The binder covers a surface made mostly of loops, edged by short stretches of helix, on a thioredoxin-like fold domain-containing protein from unclassified Deltaproteobacteria. It is a nanobody, numbered here sequentially along its chain. All structures and outcomes below come from computational prediction of the interface, not from measurement.

Target sequence: MSIEIIILTAPGCTTCGQAKATVQKVVEQGRQEFPGLSYRTVDVAESPEIGTQYGVLSTPAIIINDTLAFRGVPKEKALIKKLESLCM

Starting nanobody: EVQLVESGGGLVQPGGSLRLSCAASGVTSSFVVTGWFRQAPGKGREFVATHIDIDGRGRTNYADSVKGRFTISRDNAGNSVYLQMNSLRAEDTAVYYCLFMSRRGDGSGMIYMYWGQGTQVTVSS

Backbone model:
Amino acid sequence: MSIEIIILTAPGCTTCGQAKATVQKVVEQGRQEFPGLSYRTVDVAESPEIGTQYGVLSTPAIIINDTLAFRGVPKEKALIKKLESLCM
Amino acid sequence: EVQLVESGGGLVQPGGSLRLSCAASGVTSSFVVTGWFRQAPGKGREFVATHIDIDGRGRTNYADSVKGRFTISRDNAGNSVYLQMNSLRAEDTAVYYCLFMSRRGDGSGMIYMYWGQGTQVTVSS
Repeated sequence: MSIEIIILTAPGCTTCGQAKATVQKVVEQGRQEFPGLSYRTVDVAESPEIGTQYGVLSTPAIIINDTLAFRGVPKEKALIKKLESLCM
Repeated sequence: EVQLVESGGGLVQPGGSLRLSCAASGVTSSFVVTGWFRQAPGKGREFVATHIDIDGRGRTNYADSVKGRFTISRDNAGNSVYLQMNSLRAEDTAVYYCLFMSRRGDGSGMIYMYWGQGTQVTVSS
């Protein structure tokens, strides 16, 4: 099983770096617990169809396996809990 | 609260022209992105043209399918954006939406996206 995290960003977003850093930390620390965990960043001003596909109206936003999981900077503990729920 | 109203859509023959307008109201902050997107029946919303302005330096981008035919512009205050559409083709038929992106000044540090309600453009002989 693989889990892909998509971080949606935009020009001028001052908290998007924090969101990326939190996702990076969780992915790095969770590689052994969550096999196949990966992430990527998408700028919605350049690829807005991804935002409309998931009903995203603000950035940062976190998509996990085709589902909008977080609006804004995710809390590290909440992100880990969400990943655990996907691996049952 | 920011509200966007598109206008200027309609029915036109192939080769014709239309000019779309989008006016923002309730605006108290500068927009980082303004642009136009379109959605044909049964398809996802696709990029048409954007203007991105960060630190006073603007950049305009167009989808390949509209380059040379469509021109995005905006007024000096930045509260209205326009799309001049020339040499229209049947495949340009879609609902056209304007997009504005900005901070809200709510301390969140987030960028919010605002979409208009859409205006129908139909290109048919």

Mutations are always in the binder, and each round starts from the running best.

## Round 1

Q: CDR1's V32 rests against target P11. Is the predicted effect of V32P on affinity positive, negative, or null?

A: Negative. Proline still meets P11. Binder F47 and I52 gain target P48 and A45, while binder M101 loses A45. These shifts do not clearly explain the loss.

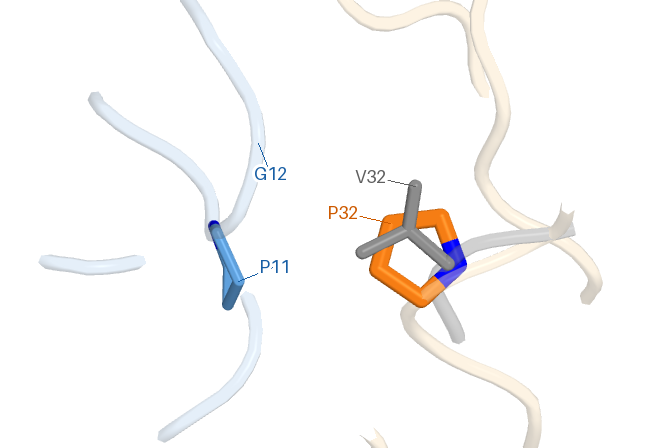
V32P beside target P11 and G12, with the old side chain gray, the new one orange and target residues blue. These views use one predicted model apiece and draw its polar contacts as dashes; the text follows the consensus of the predictions, so the two can differ.

## Round 2

Q: CDR3's I111 nestles against target A10, G12 and C13 and hydrogen-bonds to T59, backbone to backbone. Can the I111L variant out-bind the running best?

A: No, it is predicted to fall short. Leucine keeps C13 and the bond but loses A10 and G12. Branching close to the backbone probably suits this spot better.

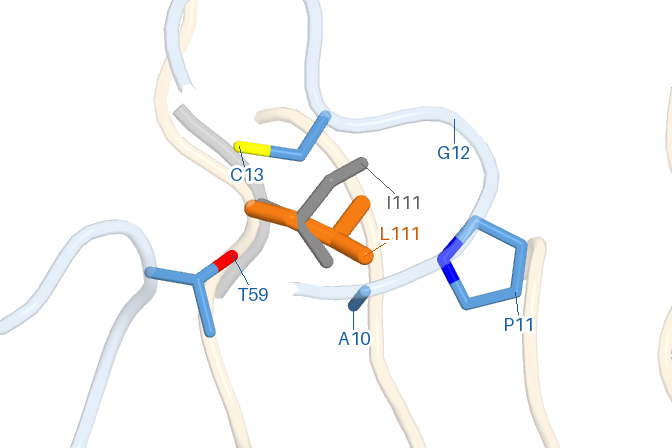
I111L with target A10 to C13 and T59.

## Round 3

Q: V32 touches target P11, and CDR2's R59 grazes target E46. What is the verdict on V32S/R59Y: tighter, looser, or same binding?

A: Looser, in the model. Serine only brushes P11, and tyrosine finds no lasting contact. Lost nonpolar packing or a lost positive charge near E46 could be responsible.

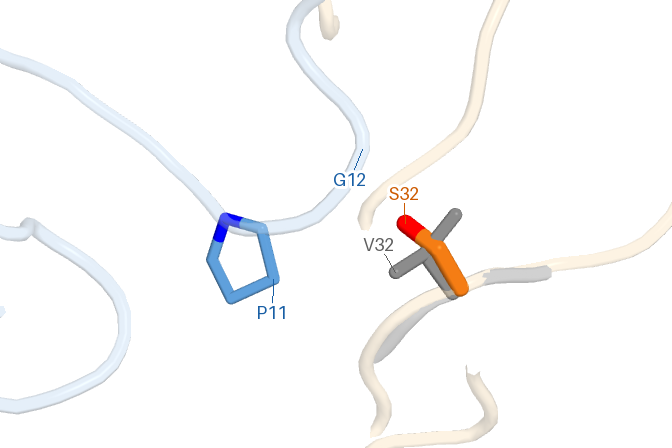
V32S with target P11 and G12.

## Round 4

Q: CDR2's I52 lies against target P11, and CDR3's Y112 against target S58. If I52G/Y112R were made, would binding suffer?

A: Yes, predicted binding would suffer badly. No reliable complex emerges, so neither mutation can be singled out.

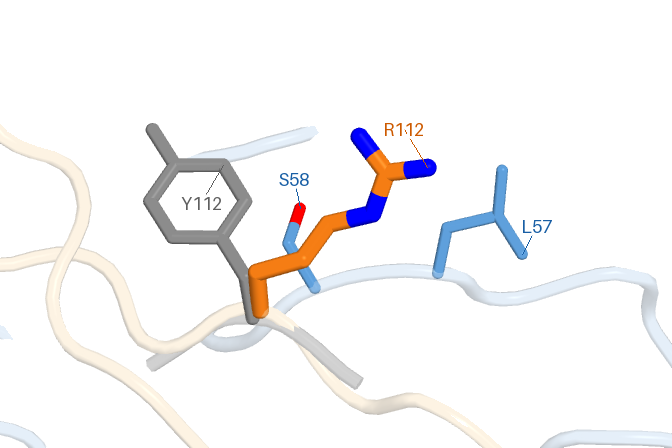
Y112R with target L57 and S58.

## Round 5

Q: I111 sits against target A10, G12 and C13. How does I111V affect this binder compared with the running best?

A: It probably matches the reference. Valine retains those contacts and the T59 bond, likely because it shares isoleucine's beta branch. The starting design remains the running best.

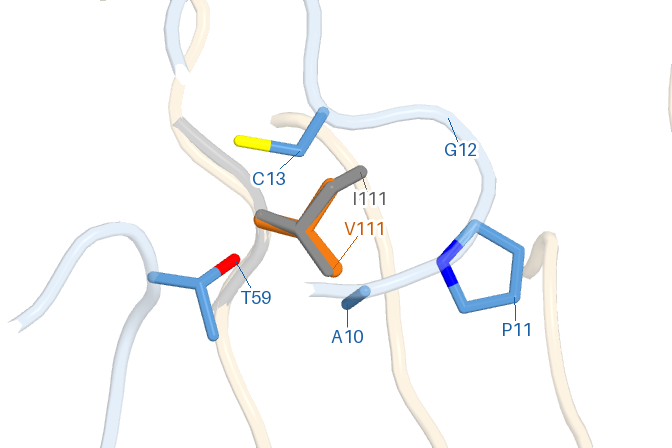
I111V with target A10 to C13 and T59.

## Round 6

Q: CDR2's T50 skims target A45, and CDR3's G109 hydrogen-bonds through its backbone to target T14 and T15. What's the likely effect of T50G/G109D?

A: Likely a large loss in predicted binding. The model cannot place the binder with confidence, leaving no contacts to interpret.

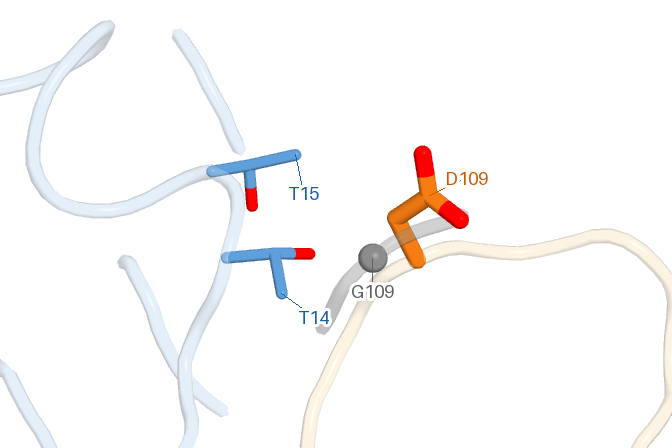
G109D with target T14 and T15.

## Round 7

Q: G109 bonds to target T14 and T15. Is the predicted effect of G109D alone on affinity positive, negative, or null?

A: Negative, though milder than the pair. Aspartate touches T15, but the hydrogen bonds disappear, and binder M110 trades target G72 for S58. A side chain probably prevents glycine's close approach.

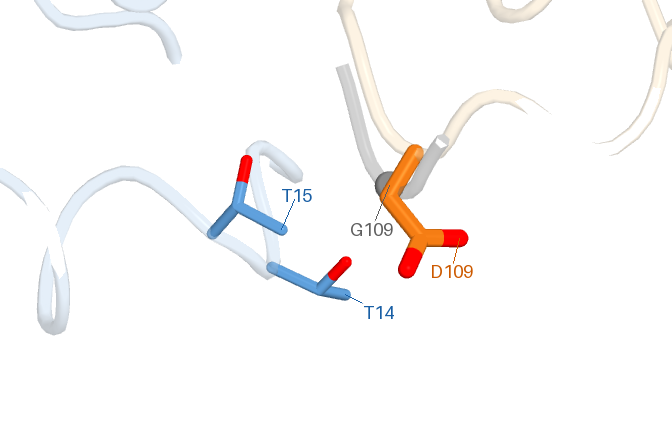
G109D with target T14 and T15.

## Round 8

Q: T50 hardly reaches target A45. Can the T50L variant out-bind the running best?

A: Yes, the model says it can, and T50L is carried forward. Leucine meets A45 and P48, plausibly because a longer nonpolar side chain fills the gap to them. Binder F47 gains P48 and a backbone hydrogen bond to target E49, while I52 replaces V33 and M101 against A45.

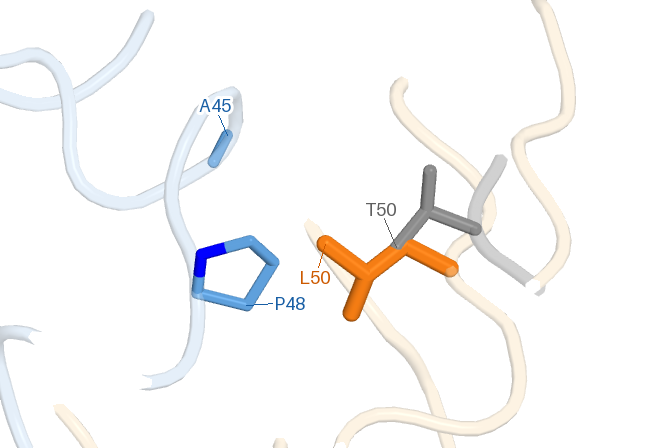
T50L with target A45 and P48.

## Round 9

Q: CDR2's I54 leans on target P11, and I111 on target A10, G12 and C13. Does I54R/I111R give tighter, looser, or the same binding?

A: Much looser, by prediction, with no dependable binding pose. Long, charged side chains probably fit these nonpolar contacts poorly, though their shares are unknown.

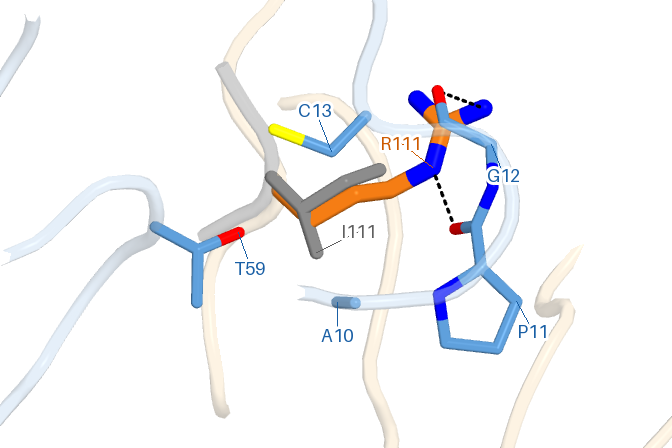
I111R with target A10 to C13 and T59.

## Round 10

Q: I111 still contacts target A10, G12 and C13. If I111L were made alongside L50, would binding suffer?

A: Yes, predicted binding would suffer heavily. Leucine again loses A10 and G12. Binder F47 and L50 also leave target P48, and the E49 bond breaks, suggesting that a misfit here disturbs the wider interface.

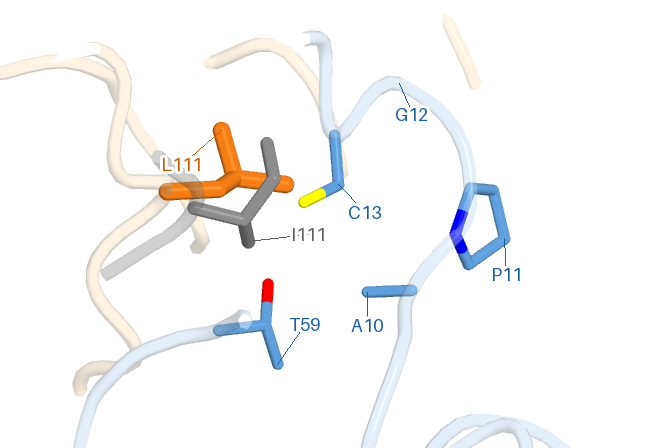
I111L with target A10 to C13 and T59.

## Round 11

Q: Y112 lies against target S58. How does Y112R compare with the running best?

A: It probably underperforms the reference by a wide margin. Arginine touches target L57 instead, binder L50 and I52 lose target P48 and A45, and the E49 bond goes. The aromatic ring may help hold the binder in position.

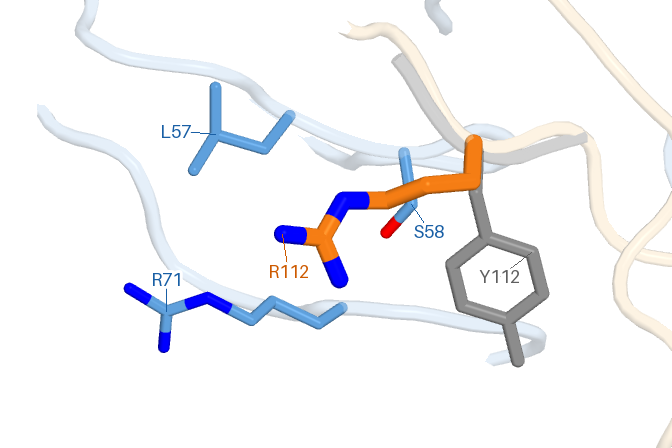
Y112R with target L57, S58 and R71.

## Round 12

Q: I52 touches target P11 and A45, and I111 touches target A10, G12 and C13. What's the likely effect of I52L/I111Y?

A: Likely a steep loss in predicted binding, with no trustworthy complex. Tyrosine may be too bulky at 111, but it is not tested alone.

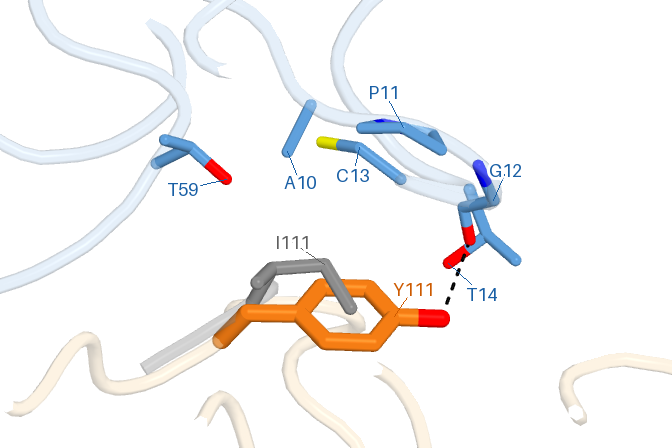
I111Y with target A10 to T14 and T59.

## Round 13

Q: I111 fits against target A10, G12 and C13. Is the predicted effect of I111N on affinity positive, negative, or null?

A: Strongly negative. Asparagine keeps C13 and the T59 bond but loses A10 and G12, and binder G109's bond to the target T14 backbone goes too. Like leucine it lacks a beta branch, and its polarity may add a penalty.

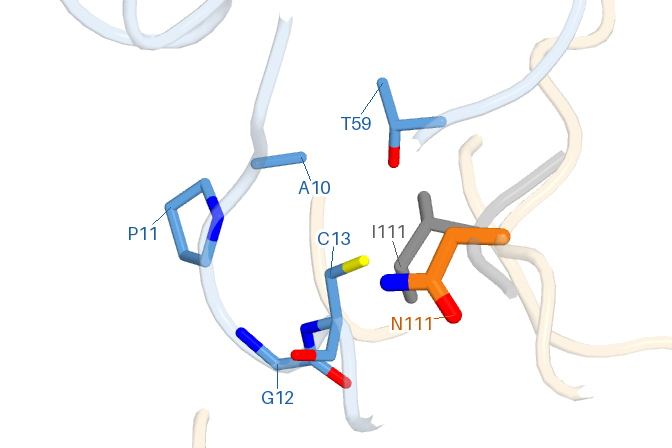
I111N with target A10 to C13 and T59.

## Round 14

Q: With L50 present, V32 only grazes target P11. Can the V32P variant out-bind the running best?

A: Yes, it is predicted to, and V32P is kept. Proline restores packing against P11, and framework N61 gains a hydrogen bond to the target's A45 backbone. Unlike in round 1, valine's contact has faded, which may explain the reversal.

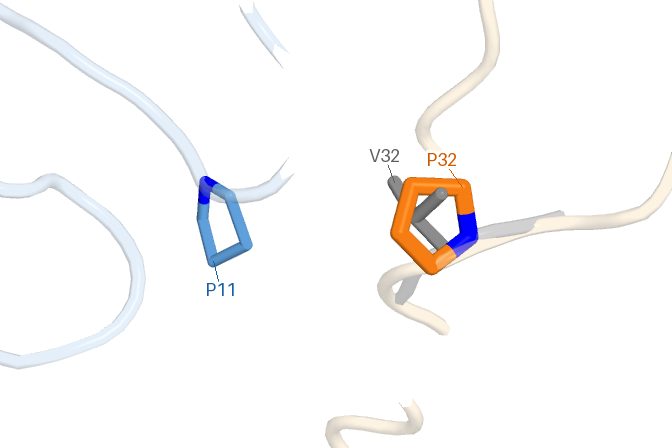
V32P with target P11.

## Round 15

Q: G109's backbone bonds to target T14 and T15. What is the verdict on G109I: tighter, looser, or same binding?

A: Far looser, as modelled. No convincing pose is found. As with aspartate, there is probably too little room for a side chain.

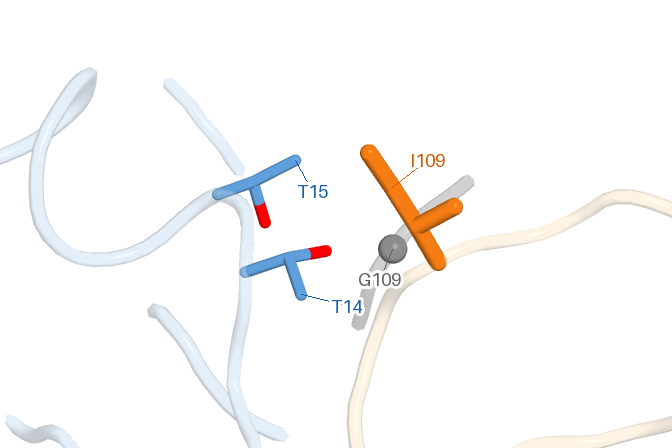
G109I with target T14 and T15.

## Round 16

Q: L50 contacts target A45 and P48. CDR3's M113 contacts target V44, V56 and L57 and bonds to L57's backbone. If L50T/M113F were made, would binding suffer?

A: Yes, computed binding would suffer. Phenylalanine adds target S58 and T59, but threonine loses A45, the N61 bond disappears, and binder I52 leaves target P11. Undoing T50L plausibly costs something, though phenylalanine's own effect is unresolved.

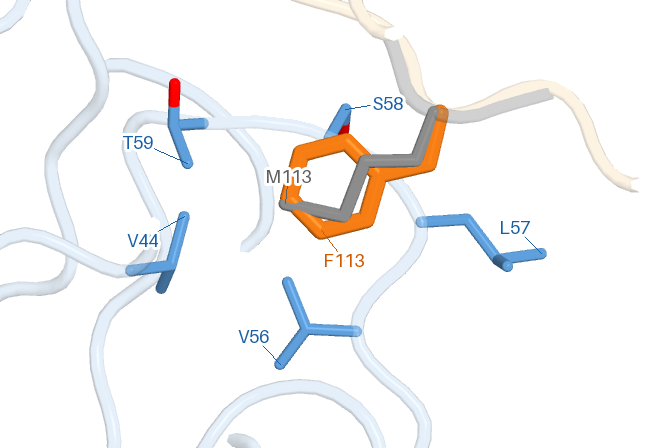
M113F with target V44 and V56 to T59.

## Round 17

Q: CDR1's F31 has no stable target contact, while M113 meets target V44, V56 and L57. How does F31P/M113Y compare with the running best?

A: It probably outperforms the reference, and both mutations are kept. P31 stays off the target. Y113 retains V56, L57 and the backbone bond but loses V44. The F47–E49 bond and G109's bond to the T15 backbone also go. The contacts do not explain the gain, and neither mutation can take sole credit.

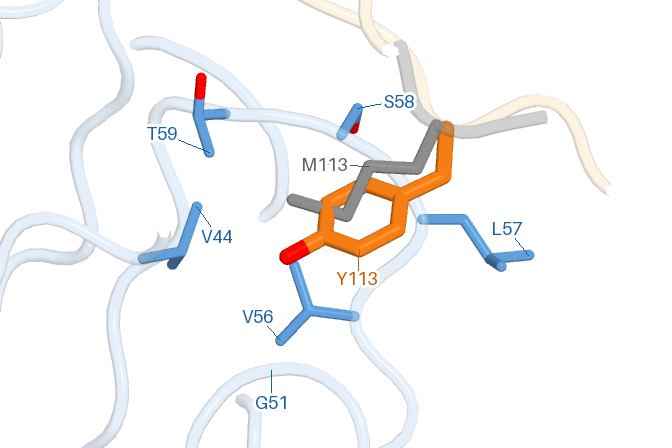
M113Y with target V44, G51 and V56 to T59.

## Round 18

Q: G109 bonds to target T14, and Y112 rests against target S58. What's the likely effect of G109L/Y112N?

A: Likely a large loss in predicted binding. Leucine touches T15 but forfeits the T14 bonds, asparagine only skims L57 and S58, and binder I111 loses target A10. New bonds from binder F47 and R103 do not compensate. Either mutation could be responsible.

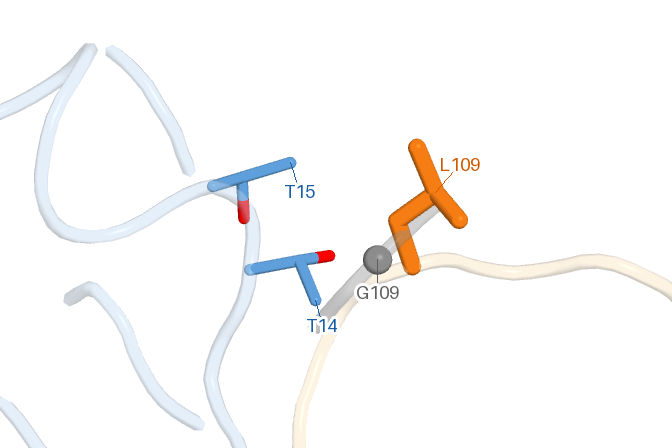
G109L with target T14 and T15.

## What the target wants

The best design comes from round 17 and carries F31P/V32P/T50L/M113Y. It is predicted to bind far better than the starting nanobody, with a confidently modelled interface.

Final nanobody: EVQLVESGGGLVQPGGSLRLSCAASGVTSSPPVTGWFRQAPGKGREFVALHIDIDGRGRTNYADSVKGRFTISRDNAGNSVYLQMNSLRAEDTAVYYCLFMSRRGDGSGMIYYYWGQGTQVTVSS

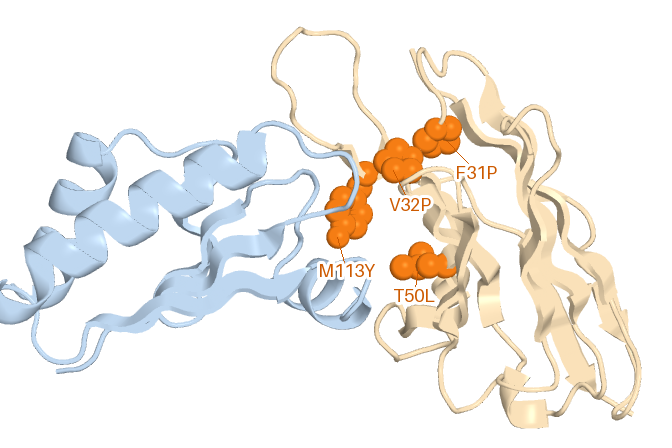
The final complex, with the target pale blue, the binder pale orange and side chains that differ from the start as orange spheres.

The predictions favor a CDR3 whose backbone bonds to target T14, T59 and L57 through binder positions 109, 111 and 113. They prefer glycine at 109, a small beta-branched nonpolar residue (isoleucine or valine) at 111, and tyrosine at 112 against target S58. Tyrosine at 113 is supported only together with P31.

Elsewhere, they favor nonpolar cover: leucine at 50 over target A45 and P48 and, with that leucine present, proline at 32 against target P11, alongside I52 and I54. In the final model, binder R59 also forms a salt bridge with target E46, and N61 bonds to the A45 backbone, though neither is tested alone.

The predictions argue against adding a side chain at 109, placing leucine or polar residues at 111, and putting arginine at 112.